Fitting a nanobody to a FeoA domain

The site on this FeoA domain protein from Clostridium poses a problem of mixed chemistry. Oily side chains lie among polar and charged ones, mostly on loops and short helical stretches, so a binder must cover the hydrophobic patches without stranding the hydrogen-bonding groups beside them. All structures here come from a model, and every effect on binding is a prediction from scoring them, not a measurement.

The target sequence is: MECRGFGRRKRGNRGNRFKGMPLNLATRGTRVRIECIMGNENIVIRLKEMGLINGKIISIAKNDVGSLILGLDDSRIILARGMASKILVSEI

The starting binder, a nanobody of 113 residues, is: EVQLVESGGGVVQPGGSLRLSCVASRIIFSRSMMAWYRQTPGNQRDWLATIMPDGTTLYADSVKGRFTVSRDNAKNTVYLQMNSLRPEDTALYYCRDGDTNYWGQGTLVTVSS

The two are predicted to dock like this:
């Protein structure tokens, strides 16, 4: 689900519709919940195909240098930092 | 290597304001995601705010409406304007480059009556 629709960008400093911090800032060894995905329809669809959807709980296996390694259900996935920055999460 | 230097910390009374600065030594600062964190003794660093290259800003609930992040790409600087400060805002404040995961050394903010 897209956090930002057309015409809702730039509510000043009061981004009330957006919750969470970018996933690429999440701490290694923690678990996070996906709150929303920023980006156009193509980005949202691509991330959803990888299982990265609102409400999903994921773990941060690696976030030191380069791509992130995430734990998702029974598997691990690799996500480029640029794509991770479009996913807003909250730490559990 | 990226170097991040925070400044602007100090002692302020509750209800007061401070503006923090973070100067980055980078070639392409305008493409960097910058974030602010704070840390109290014995605790993890808490994310506070992020500013994206396109100017999009994101805030933790605890500071939303009181803190404002901004950037000046000509000066390779990110700012944190802190208003309506409370004693619980007392902490060491860090800036962070989210693209390369470098951190600054921090600037101390003390809010005391």
């Amino acid at each position: 689900m897209e956090c930002r629709g057309f015409g809702r960008r730039k509510r000043g400093n009061r981004g009330n519709r957006f919750k969470g911090m970018p996933l690429n800032l999440a701490t290694r060894g923690t678990r996070v919940r996906i709150e929303c995905i920023m980006g156009n329809e193509n980005i949202v669809i691509r991330l959803k195909e990888m299982g990265l959807i609102n409400g999903k709980i994921i773990s941060i296996a690696k976030n030191d240098v380069g791509s992130l390694i995430l734990g998702l259900d029974d598997s691990r996935i690799i996500l480029a930092r640029g794509m991770a920055s479009k996913i807003l999460v909250s730490e559990i | 290597e990226v170097q991040l230097v925070e400044s602007g910390g100090g002692v302020v009374q509750p209800g007061g304001s401070l503006r923090l600065s973070c100067v980055a030594s980078r070639i392409i600062f305008s493409r960097s995601m910058m974030a602010w964190y704070r840390q109290t003794p014995g605790n993890q660093r808490d994310w506070l705010a992020t500013i994206m290259p396109d100017g999009t800003t994101l805030y933790a609930d605890s500071v939303k409406g009181r803190f404002t992040v901004s950037r000046d790409n000509a000066k390779n600087t990110v700012y944190l304007q802190m208003n309506s400060l409370r004693p619980e805002d007392t902490a060491l404040y860090y800036c962070r480059d989210g693209d390369t995961n470098y951190w600054g050394q921090g600037t101390l903010v003390t809010v005391s009556s």

Residues are numbered sequentially along each chain, not by an antibody scheme. At the outset, the binder's CDR1, CDR2 and nearby framework cover the target's stretch from Phe18 to Leu25, along with Ser85 and Leu88. CDR3 makes hydrogen bonds to the target's Asn24, Asn63, Asp64 and Arg81. Each step swaps binder residues in the best design so far and is judged against it.

The first step is Met52→Tyr + Leu58→Tyr + Asn101→Gly. In CDR2, Met52 only grazes the target's Ser85, while Leu58 lies against Phe18, Pro22 and Leu88. In CDR3, Asn101 hydrogen-bonds to the target's Arg81 and the backbone of Asn63 and Asp64. Computed binding goes up, and all three swaps are kept.

Tyr52 rests on the target's Pro22 and Met38 and hydrogen-bonds to the Ser85 backbone. Tyr58 meets Phe6, Gly7, Phe18 and Leu88, while Gly101 gives up the asparagine's bonds. The pose shifts, bringing the binder's Ala35 and Tyr37 against the target's Leu25 and taking the binder's Arg96 off it. Broader aromatic coverage may explain the gain, but no single swap can be credited.

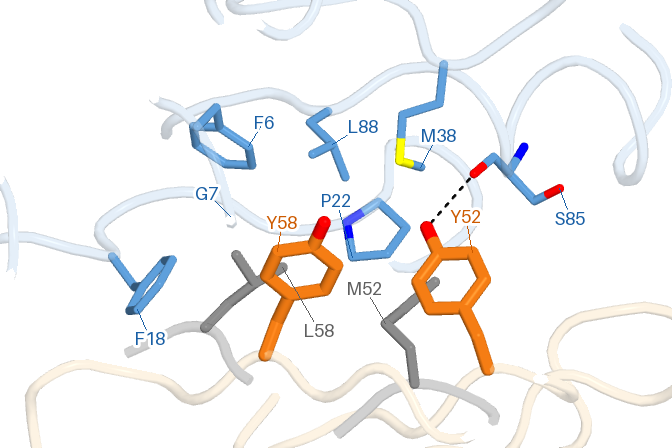
Leu58→Tyr and Met52→Tyr, with old side chains in gray, new ones in orange and target residues, including Phe18, Pro22, Met38 and Ser85, in blue. Throughout, dashed lines are the polar contacts of just the one model drawn; a bond that most other predictions lack is treated as absent in the text.

Next comes Met33→Ala + Tyr52→Phe + Asp99→Asn. Met33 in CDR1 nestles against the target's Pro22, Asn24, Leu25 and Ser85, Tyr52 has its Pro22, Met38 and Ser85 contacts, and Asp99 in CDR3 brushes Arg81. The variant scores far below the best design so far. In a shifted pose, Ala33 scarcely reaches the target's Leu25, Phe52 keeps hydrophobic contacts but loses the Ser85 bond, and the Asn99 backbone bonds to Arg81. Either the shorter side chain or the missing hydroxyl could be costly.

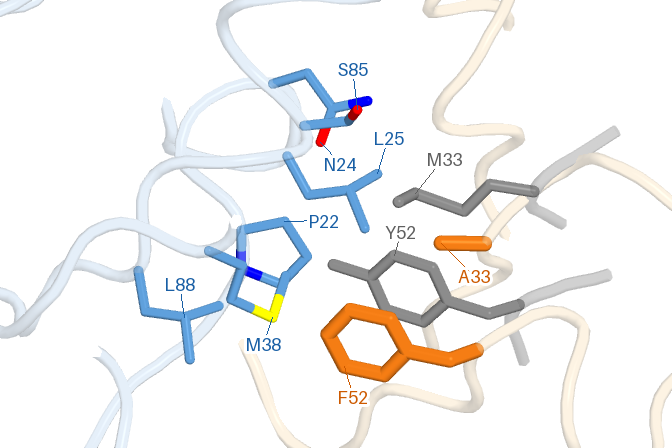
Tyr52→Phe and Met33→Ala near the target's Pro22, Leu25, Met38 and Ser85.

Asp99→Asn is then tried alone, removing a negative charge from a residue on the fringe of the target's Arg81. The predicted effect is positive, and Asn99 is carried forward. Its contact with Arg81 is just as marginal, and the binder's Tyr58 loses touch with the target's Phe6, so the contacts do not explain the gain.

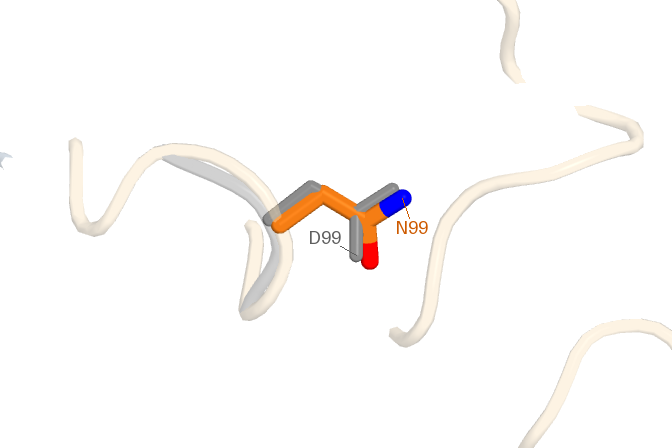
Asp99→Asn, with no target residue close enough to be drawn.

Met33→Ala by itself trims the side chain lying against the target's Pro22, Asn24, Leu25 and Ser85. Computed binding drops sharply, and the model cannot place the binder reliably. Alanine probably leaves a gap here, which could also account for the earlier loss with three swaps.

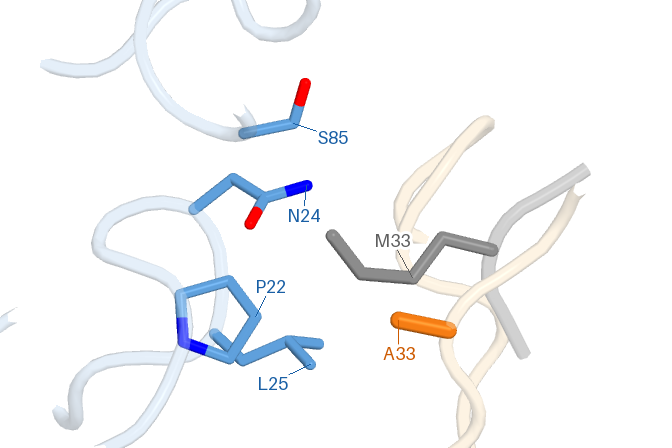
Met33→Ala beside the target's Pro22, Asn24, Leu25 and Ser85.

Met33→Gln puts a polar side chain of similar length among those same target residues. This swap is expected to help, and it joins the best design so far. Gln33 still leans on the target's Leu25 and now hydrogen-bonds to Asn24, while the binder's Trp47 gains contact with Pro22 and its Tyr52 with Ser85. Glutamine seems to suit this mixed spot by keeping methionine's reach and adding an amide partner for the asparagine.

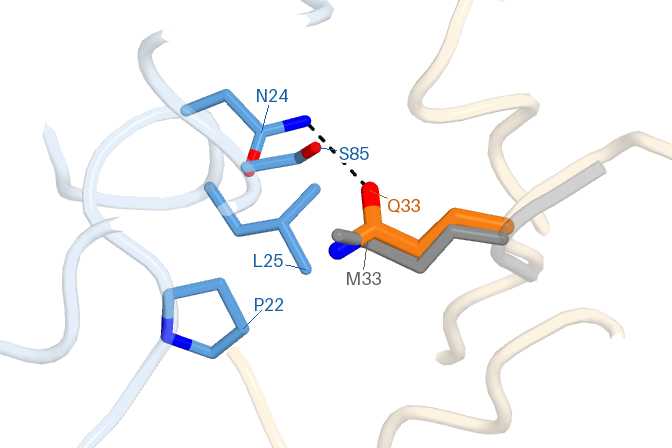
Met33→Gln among the target's Pro22, Asn24, Leu25 and Ser85.

Gly98→Arg adds a long, charged side chain where the CDR3 backbone hydrogen-bonds to the target's Asn24 and Arg81. The predicted effect is strongly negative, and no dependable binding mode emerges. A backbone this close to the target may leave little room for a side chain, and a positive charge near Arg81 could add to the strain.

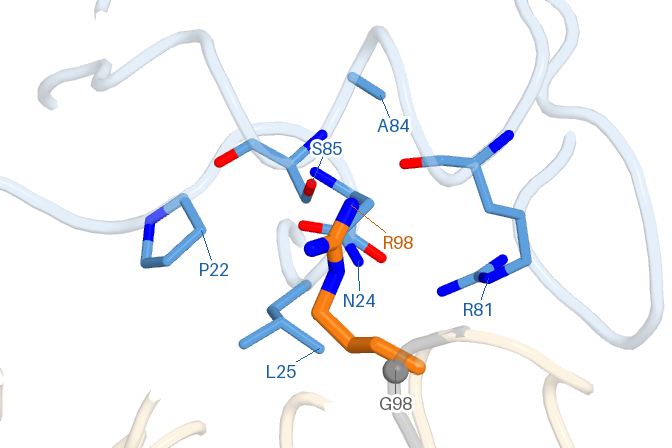
Gly98→Arg laid onto the earlier design's pose, near the target's Asn24, Leu25 and Arg81.

Gly98→Tyr tries an uncharged ring at the same backbone contact with the target's Asn24 and Arg81. It scores far below the glycine version, again with an uncertain placement. Charge alone therefore cannot explain both results. More likely the loop needs glycine's small size or its unusual freedom of backbone angles.

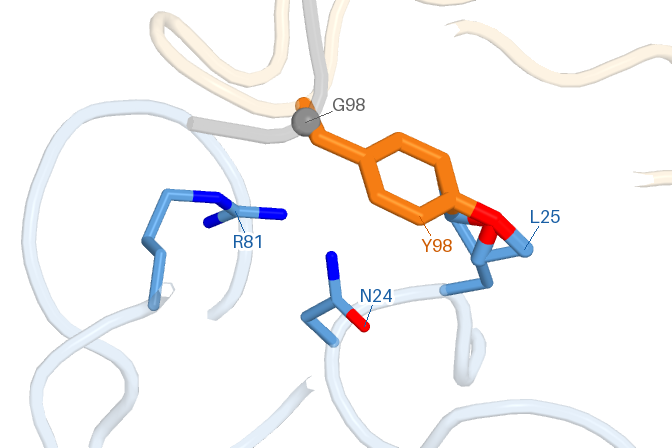
Gly98→Tyr beside the target's Asn24, Leu25 and Arg81.

Tyr102→Ile changes the CDR3 residue that rests on the target's Val65. Computed binding is essentially unchanged, so tyrosine stays. Isoleucine makes the same contact, suggesting that a branched hydrocarbon serves about as well as a ring against this valine.

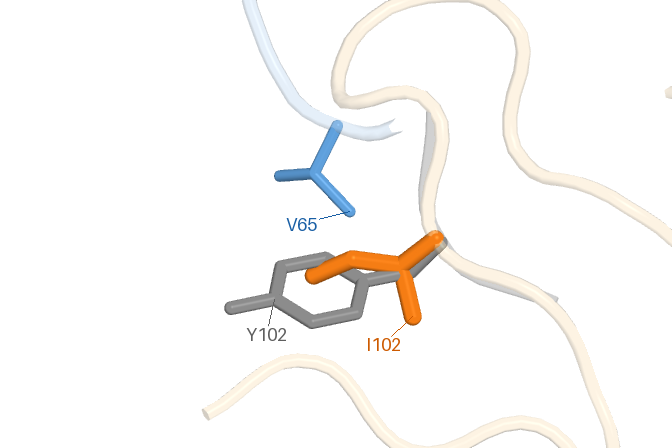
Tyr102→Ile next to the target's Val65.

Thr50→Tyr enlarges a CDR2 residue seated against the target's Pro22 and Leu25. The swap is expected to hurt badly. Tyr50 touches both residues, but the binder's Gln33 loses its hold on Leu25. The ring may crowd a neighbor out of place without gaining any new partner.

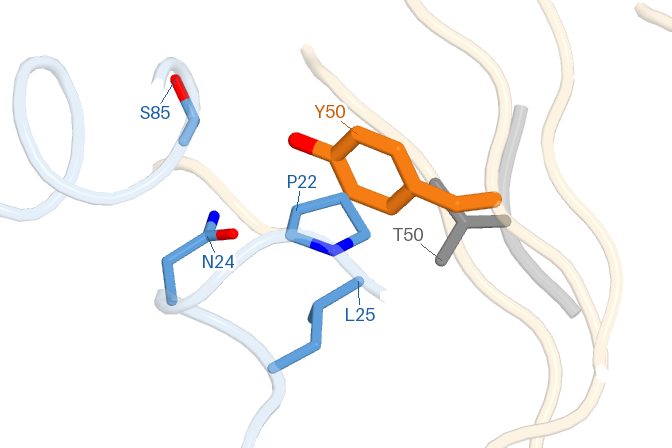
Thr50→Tyr near the target's Pro22, Asn24, Leu25 and Ser85.

Arg96→Gln removes a CDR3 charge that sits near the target's like-charged Arg81. By this stage Arg96 hydrogen-bonds to the target's Asn63 side chain and the backbone of Asn63 and Asp64. Computed binding falls steeply. Gln96 makes none of those bonds and only skims Leu25 and Arg81, and the binder's Gln33 again loses Leu25. Arginine's reach and hydrogen-bond donors appear to be worth more than any repulsion they bring.

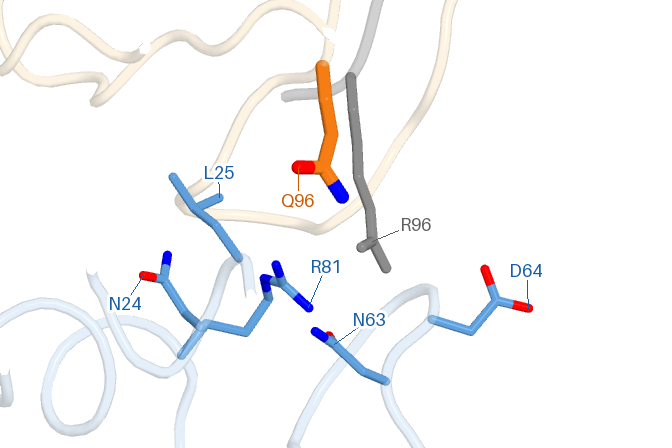
Arg96→Gln near the target's Asn63, Asp64 and Arg81.

Tyr52→Lys + Tyr58→Asp + Arg96→Glu alters charge at three positions. Tyr52 covers the target's Pro22, Met38 and Ser85, Tyr58 now contacts Leu88, and Arg96 holds the Asn63–Asp64 loop. The predicted effect is heavily negative, and the model settles on no clear arrangement. Charges are probably poor substitutes for rings on hydrophobic surface, and glutamate cannot donate arginine's hydrogen bonds, though these costs cannot be separated.

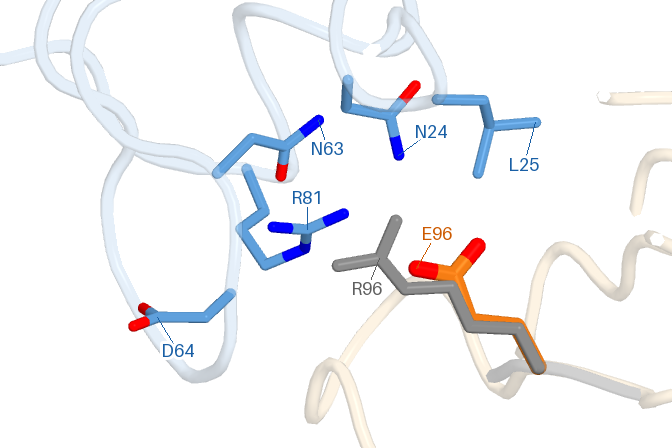
Arg96→Glu laid onto the earlier design's pose, near the target's Asn63, Asp64 and Arg81.

In Gln33→Asn + Ala35→Tyr + Gly98→Val, the old residues all border the target's Asn24 and Leu25. Gln33 touches both, Ala35 in CDR1 sits against Leu25, and the Gly98 backbone bonds to Asn24 and Arg81. This variant scores far below the best design so far and has no trustworthy pose. Losing Gly98 may be enough, given the earlier swaps there, but a shorter amide at 33 or bulk at 35 could contribute.

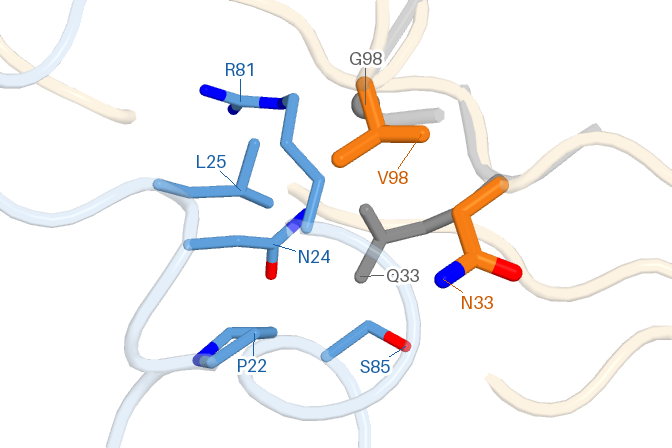
Gly98→Val and Gln33→Asn laid onto the earlier design's pose, around the target's Asn24, Leu25 and Arg81.

Gln33→His + Tyr58→Phe + Gly101→Lys replaces the partner of the target's Asn24 and Leu25, the ring on Leu88, and a glycine lightly touching Asp64, Val65 and Arg81. Together they are expected to hurt greatly, and the binder's position becomes uncertain. Histidine may not reproduce glutamine's geometry, and lysine may crowd CDR3, but neither idea is tested alone.

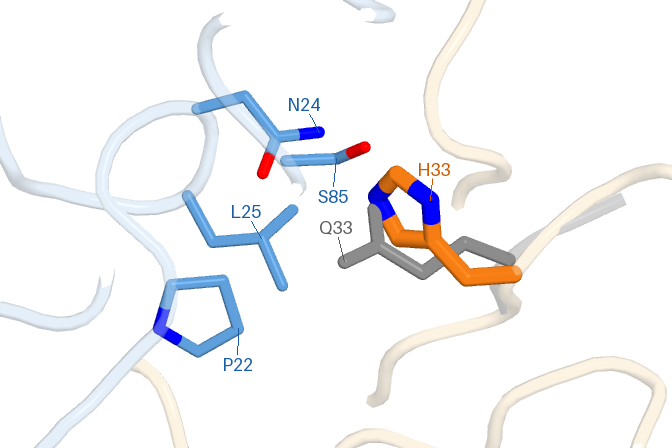
Gln33→His laid onto the earlier design's pose, beside the target's Pro22, Asn24, Leu25 and Ser85.

Gln33→Asp + Tyr52→Leu + Gly101→Asn changes the residues bonded to the target's Asn24 and Ser85, and restores the original asparagine near Asp64 and Arg81. Computed binding goes down a long way, with no convincing complex to inspect. Aspartate is shorter than glutamine and leucine lacks tyrosine's hydroxyl, so both hydrogen bonds may be at risk. The share due to Asn101 is unknown.

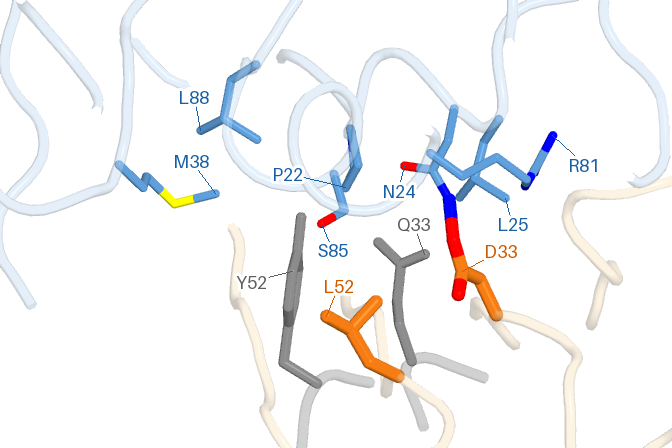
Gln33→Asp and Tyr52→Leu near the target's Pro22, Asn24, Met38 and Ser85.

Thr100→Trp places a large ring on a CDR3 residue whose backbone pairs with that of the target's Gly66. It scores below the threonine version. The backbone bond survives, but the ring gains no contact and the binder's Arg96 loses its bond to the target's Asn63 side chain. The extra bulk may disturb the loop slightly.

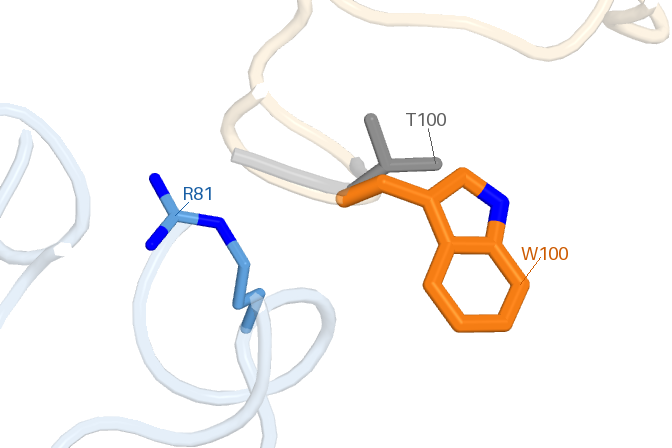
Thr100→Trp with the target's Arg81.

Gln33→Ala + Tyr52→Thr + Gly101→Gln shrinks the side chains on the target's Asn24 and Leu25 and on Pro22, Met38 and Ser85, while adding one near Asp64 and Arg81. The predicted effect is severely negative, and the docking is unreliable. Alanine at 33 was already costly alone, so this says little about the other two swaps.

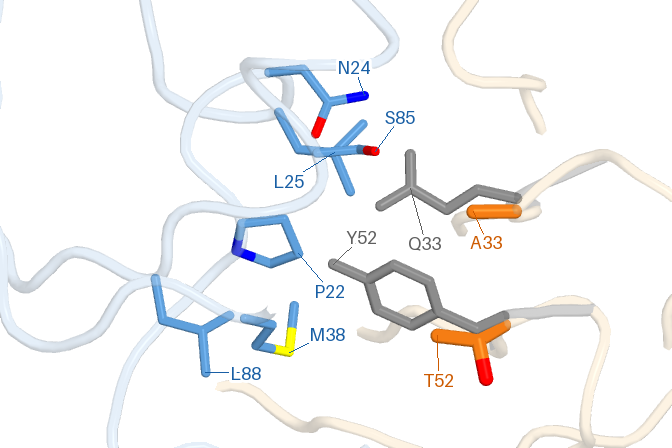
Tyr52→Thr and Gln33→Ala laid onto the earlier design's pose, near the target's Pro22, Asn24, Met38 and Ser85.

The best design overall carries Met33→Gln + Met52→Tyr + Leu58→Tyr + Asp99→Asn + Asn101→Gly. It scores far above the start, and its interface is predicted with confidence.

Its sequence is: EVQLVESGGGVVQPGGSLRLSCVASRIIFSRSQMAWYRQTPGNQRDWLATIYPDGTTYYADSVKGRFTVSRDNAKNTVYLQMNSLRPEDTALYYCRDGNTGYWGQGTLVTVSS

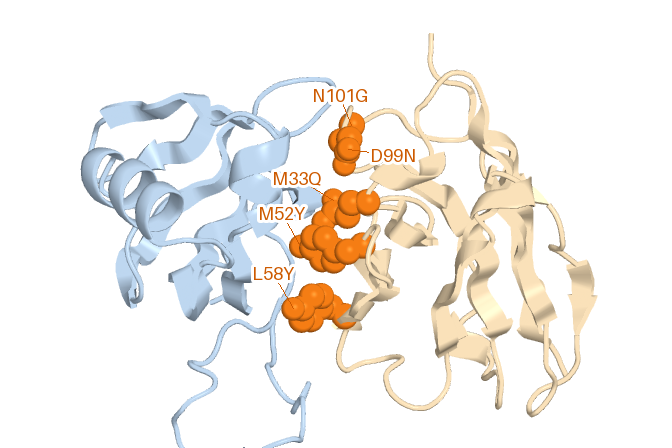
The whole final complex, with the target in pale blue, the binder in pale orange and side chains that differ from the start as orange spheres.

The predictions favor a close fit around the target's Pro22 and Leu25, supplied by the binder's Ala35, Tyr37, Trp47 and a compact Thr50, with Gln44 extending the contact to Thr27 and Arg28. Binder position 33 does best with a long side chain that can both touch Leu25 and hydrogen-bond to Asn24. Tyrosines at 52 and 58 cover the target's Met38, Ser85 and Leu88, although neither was tested alone.

In CDR3, the predictions favor arginine at 96 for the target's Asn63–Asp64 loop and glycine at 98, whose backbone meets Asn24 and Arg81. They also prefer asparagine to aspartate at 99, and accept either tyrosine or isoleucine at 102 against Val65. The changes to avoid are trimming 33 to alanine, adding bulk at 50, 98 or 100, and giving up Arg96 merely because a like charge lies nearby.